Student: The target is inorganic pyrophosphatase from Actinomycetes, with this sequence: MTGTSDRYFAALDELVGTSRVVIDRPAGTAHPRVPQAIYPLDYGYLDGTTGGDGDGIDVFVGVEEGLGVVGVLLTADVAKRDVEVKVLLDCSALEIVAARAFVSEVLEIGGVLVRRSPEREQAG

The starting nanobody is: QVQLQESGGGLVQAGGSLRLSCAASGTISRISVSGWYRQAPGKEREFVAAISYRGFTNYADSVKGRFTISRDNAKNTVYLQMNSLKPEDTAVYYCAVLDLSIRDGLRRLYWGQGTQVTVSS

Tutor: Every structure and binding outcome here comes from computation rather than experiment.

Student: What does A50M/R107D do? The binder's Ala50 rests on target Val97, and its Arg107 on target Val63.

Tutor: Predicted binding is greatly reduced, and no reliable pose emerges. Methionine may crowd the target helix, or aspartate may be repelled by nearby acids.

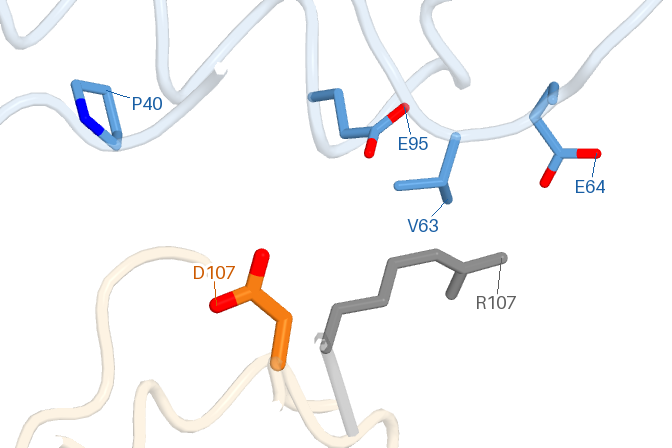
R107D laid onto the earlier pose, with the old side chain gray, the new one orange, and target Pro40, Val63, Glu64 and Glu95 blue. The close-ups each come from a single predicted structure, whose polar contacts are dashed; only those that persist from model to model count as bonds in the text.

Student: And R54K/L109S? Arg54 lies against target Glu105, while Leu109 grazes target Leu94.

Tutor: Predicted binding is essentially unchanged, so the starting design remains the template. Lys54 still touches target Glu105 and hydrogen-bonds to its backbone, while Ser109 makes no lasting contact. Keeping the positive charge and losing only a marginal contact probably costs little.

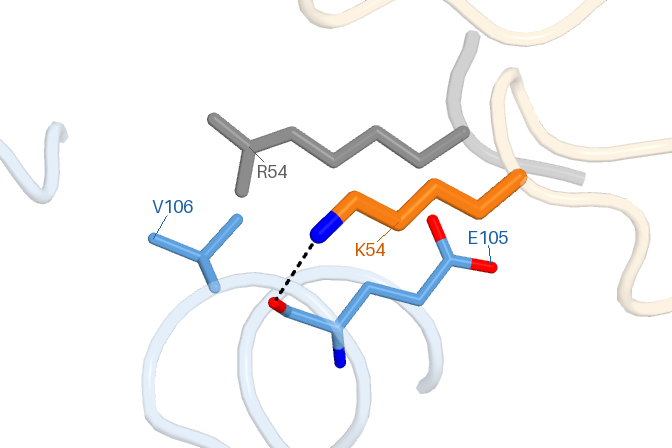
R54K beside target Glu105 and Val106.

Student: What about V33W/S52F/L100F/R107Y? Val33 touches target Leu94, Val97 and Ala98, and Ser52 hydrogen-bonds to target Glu105. Leu100 and Arg107 meet target Pro40 and Val63, respectively.

Tutor: This variant badly underperforms in silico and cannot be placed with confidence. Four aromatic side chains may be too much bulk, though none can be singled out.

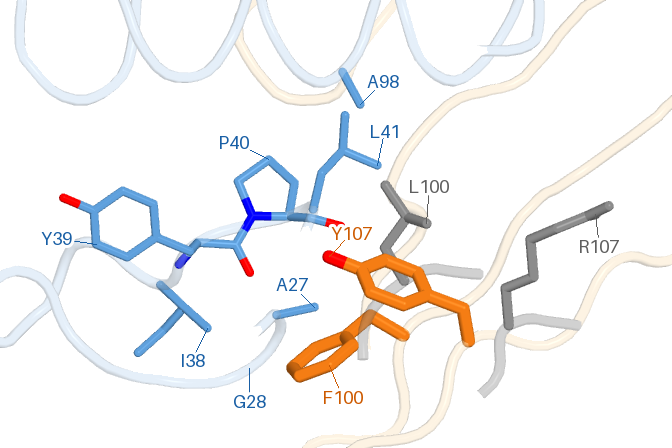
R107Y and L100F laid onto the earlier pose, near target Ala27, Tyr39 and Pro40.

Student: How does A50E/R54I/F56Q/G105L fare? Ala50 meets target Val97, Arg54 meets target Glu105, and Phe56 spans target Val97, Arg100, Ala101 and Glu105. The binder's Gly105 brushes target Ala27.

Tutor: It is predicted to bind far worse, with no dependable pose. Placing a charge and a polar amide against hydrophobic target Val97 is a plausible cause.

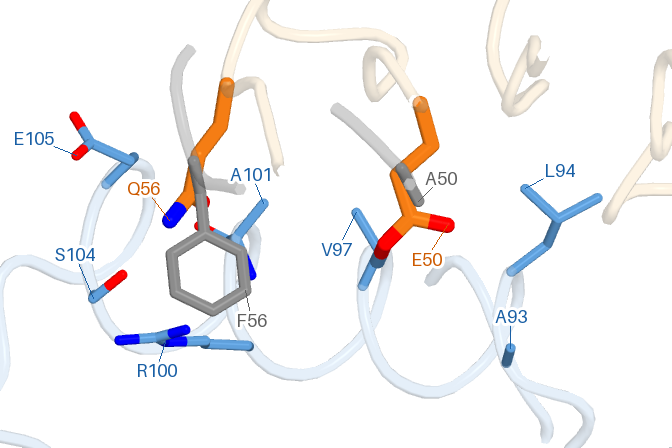
F56Q and A50E near target Val97, Arg100 and Ala101.

Student: And I31V/S52R? Ile31 skims target Ile38, and Ser52 has its hydrogen bond to target Glu105.

Tutor: The pair is computed to be strongly unfavorable. There is no trustworthy pose to explain why, but arginine may be too large for position 52, despite the glutamate nearby.

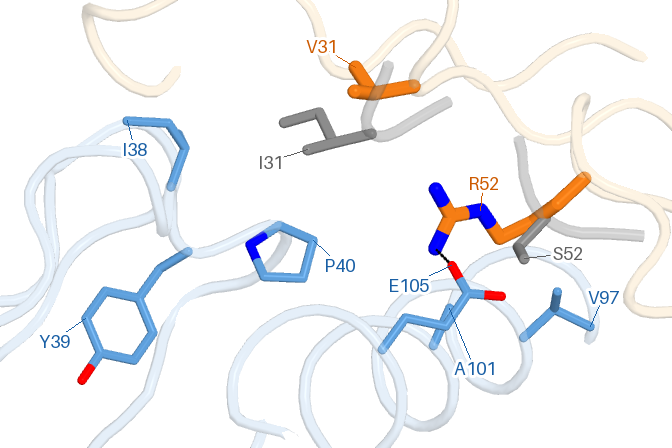
S52R and I31V with target Ile38, Val97, Ala101 and Glu105.

Student: What of R30S/N58S/S101D/R107E? Asn58 touches target Val97 and Arg107 target Val63, while Arg30 and Ser101 have no regular partner.

Tutor: Predicted binding is reduced, and the pose is uncertain. The binder becomes considerably more negative, which may suit the target's glutamates poorly.

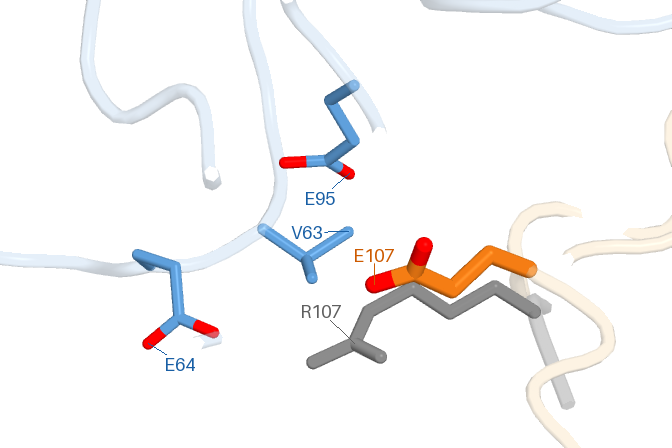
R107E near target Val63, Glu64 and Glu95.

Student: What happens with S52A/N58D? Ser52 bonds to target Glu105, and Asn58 leans on target Val97.

Tutor: The modelled interface improves greatly, and this becomes the template. Asp58 keeps the contact with target Val97 and forms salt bridges with target Arg100 and Arg115, although Tyr59 loses its backbone bond to the latter. Ala52 lightly touches target Val97 and Ala101, and Arg54 now bonds to the backbone of target Glu105. Pairing an acid with two arginines likely helps, but the alanine may contribute too.

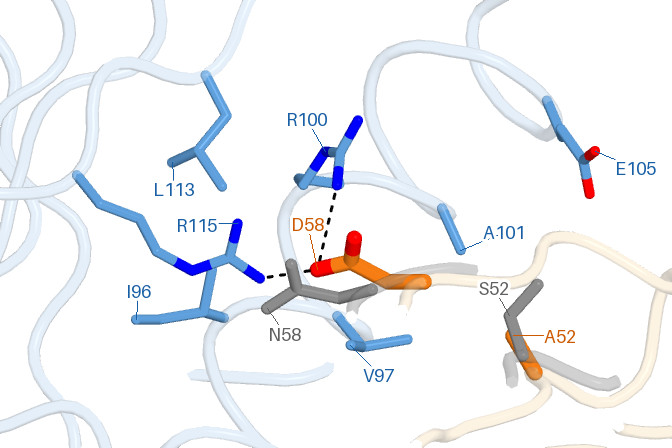
N58D and S52A with target Val97, Arg100, Ala101 and Arg115.

Student: And G55N/F56D? Gly55 grazes target Glu105, while Phe56 lies along the target helix and bonds to that glutamate through its backbone.

Tutor: This variant underperforms the template in silico. Asn55 finds no stable partner, Asp56 sits close to target Glu105, and Arg54 loses its hydrogen bond there. Charge repulsion and lost nonpolar packing are the likely costs.

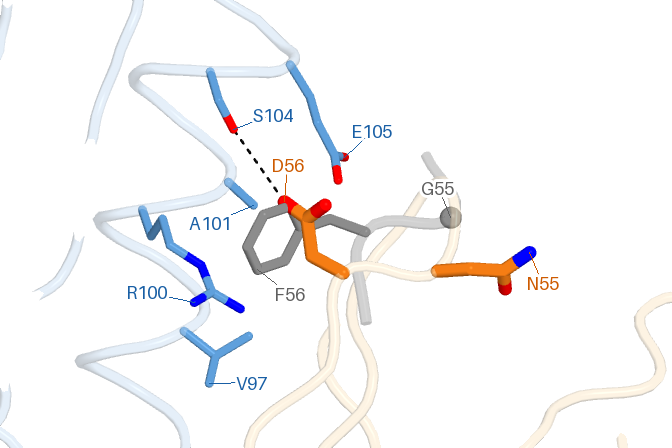
F56D and G55N beside target Arg100, Ala101 and Glu105.

Student: How about G55Q/G105R? Gly55 only just reaches target Glu105, and the binder's Gly105 has no consistent contact.

Tutor: Predicted binding is improved, and both changes enter the template. The pose shifts, with Arg105 forming a salt bridge to target Asp42 and resting on target Val63. The Gln55 backbone bonds to target Glu105, Tyr53 gains target Ala101 and Val106, and Leu100 gains target Ala98. The benefit may come from this wider packing as well as the new charge pair.

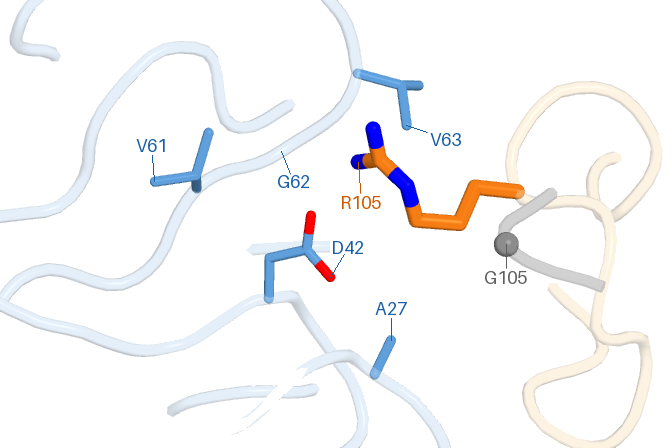
G105R near target Asp42 and Val63, with the old binder laid onto the new pose.

Student: What does Y53R/D58N do? Tyr53 covers target Ala101, Phe102 and Val106, and Asp58 bridges target Arg100 and Arg115.

Tutor: The modelled interface deteriorates. Arg53 leaves the hydrophobic patch for target Glu105, and neutral Asn58 touches target Val97 without either salt bridge. The binder's Asp61 pairs with target Arg115 instead, apparently without making up for those losses.

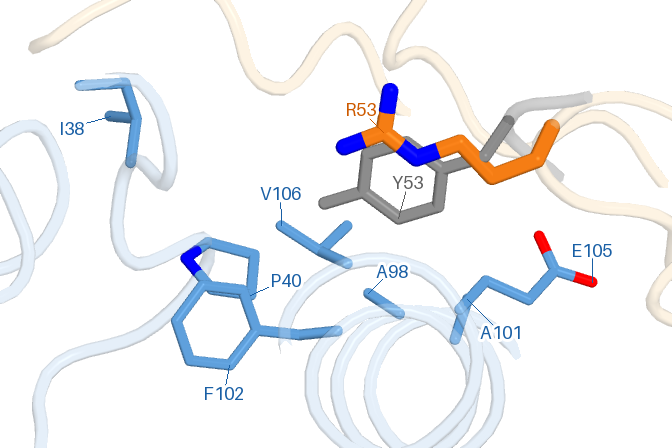
Y53R with target Ala101, Phe102, Glu105 and Val106.

Student: And L98S/R105K? Leu98 sits against target Leu94 and Glu95, while Arg105 engages target Asp42 and Val63.

Tutor: It is predicted to bind worse. Ser98 retains only target Leu94, Lys105 switches its salt bridge to target Glu64, and Leu100 loses target Ala98. Thinner packing may be responsible, though the switched charge partner could also matter.

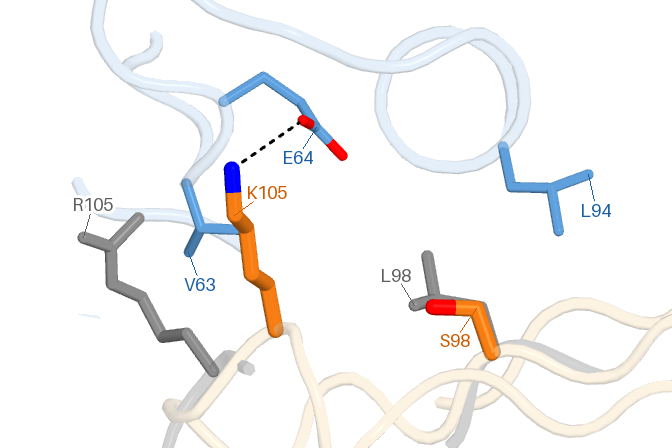
R105K and L98S near target Val63, Glu64 and Leu94, with the old binder laid onto the new pose.

Student: What about Y53T/L100N? Tyr53 lies on its hydrophobic patch, and Leu100 touches target Pro40 and Ala98.

Tutor: These changes are computed to be unfavorable. Thr53 makes no lasting contact, Asn100 keeps only target Pro40, and Phe56 loses its backbone bond to target Glu105. Smaller polar side chains probably cover these nonpolar surfaces less well.

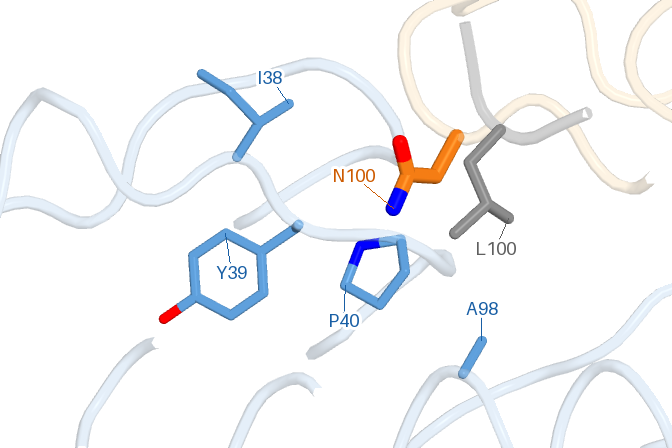
L100N with target Ile38, Tyr39, Pro40 and Ala98.

Student: How does F56W/L98R do? Phe56 contacts target Val97, Arg100, Ala101, Ser104 and Glu105, and Leu98 contacts target Leu94 and Glu95.

Tutor: Predicted binding is reduced. Arg98 gains salt bridges to target Glu64 and Glu95, but both it and Phe47 lose target Leu94, while Trp56 loses target Val97. The added charge pairs seem not to repay the lost hydrophobic contact.

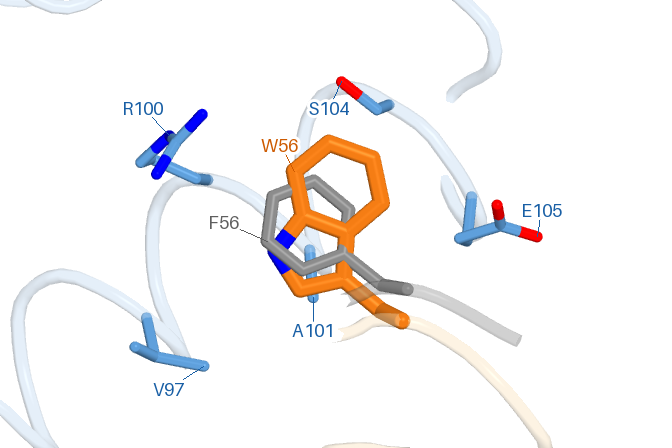
F56W beside target Val97, Arg100, Ala101, Ser104 and Glu105.

Student: And S34T/Q55G/F56L/S101D? Gln55 and Phe56 both bond to target Glu105 through their backbones, and the phenyl ring covers the target helix. Neither serine has a steady partner.

Tutor: This variant outperforms the template in silico and replaces it. In a shifted pose, Leu56 touches target Arg100 and Glu105 and keeps the backbone bond. Gly55 merely grazes that glutamate, while Arg54 settles against it. Leu100 moves to target Ala27, Tyr53 loses target Ala101 and Val106, and Thr34 and Asp101 make no regular contact. The contacts don't clearly explain the gain, and no single change can be credited.

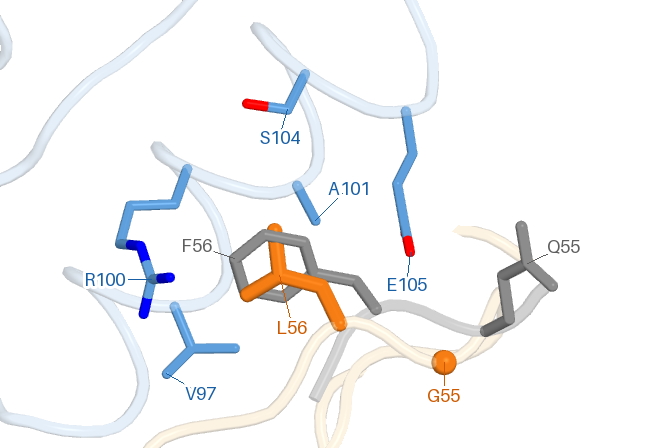
F56L and Q55G near target Arg100, Ala101 and Glu105.

Student: What of V33I/G55Y/T57Q/R105S? Val33 meets target Leu94, Val97 and Ala98, and Gly55 brushes target Glu105. The Thr57 backbone bonds to target Arg100, and Arg105 now rests on target Gly28 and Thr29.

Tutor: It is predicted to bind worse. The pose shifts, with Ile33 keeping the same partners and Tyr55 gaining packing and a backbone bond at target Glu105. However, Gln57 loses its hydrogen bond, Ser105 disengages, and Leu100 leaves target Ala27. Those losses plausibly outweigh the gains.

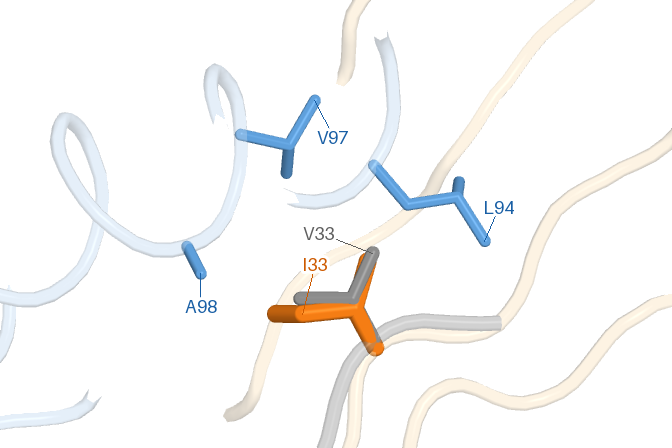
V33I against target Leu94, Val97 and Ala98.

Student: Which design comes out best overall?

Tutor: The one carrying S34T/S52A/F56L/N58D/S101D/G105R, which has a confident modelled interface and is predicted to bind far better than the start: QVQLQESGGGLVQAGGSLRLSCAASGTISRISVTGWYRQAPGKEREFVAAIAYRGLTDYADSVKGRFTISRDNAKNTVYLQMNSLKPEDTAVYYCAVLDLDIRDRLRRLYWGQGTQVTVSS

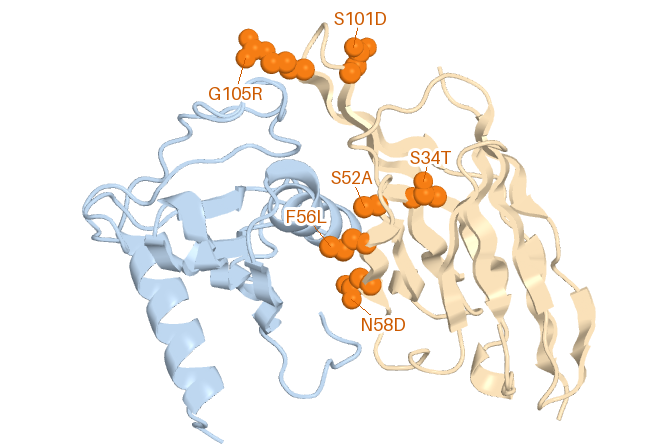
The final complex, with the target pale blue, the binder pale orange, and side chains that differ from the start as orange spheres.

Student: So what does this target want from a binder?

Tutor: The predictions favor hydrophobic cover for the target helix around Ala93, Leu94, Val97 and Ala98, supplied by the binder's Val33, Tyr37, Phe47, Ala50 and Leu98. They favor aspartate at binder position 58, facing target Arg100 and Arg115, together with a small residue at 52. Near target Glu105, they favor a positive side chain at 54 and leucine or phenylalanine at 56. In CDR3, Leu100, Arg105 and Arg107 reach the target's loops.

They disfavor variants with bulk at binder positions 50 or 52, polar residues at 56, 98 or 100, an acid at 107, or lysine or serine in place of Arg105. Each of those changes comes alongside others, so the individual cautions remain inferences.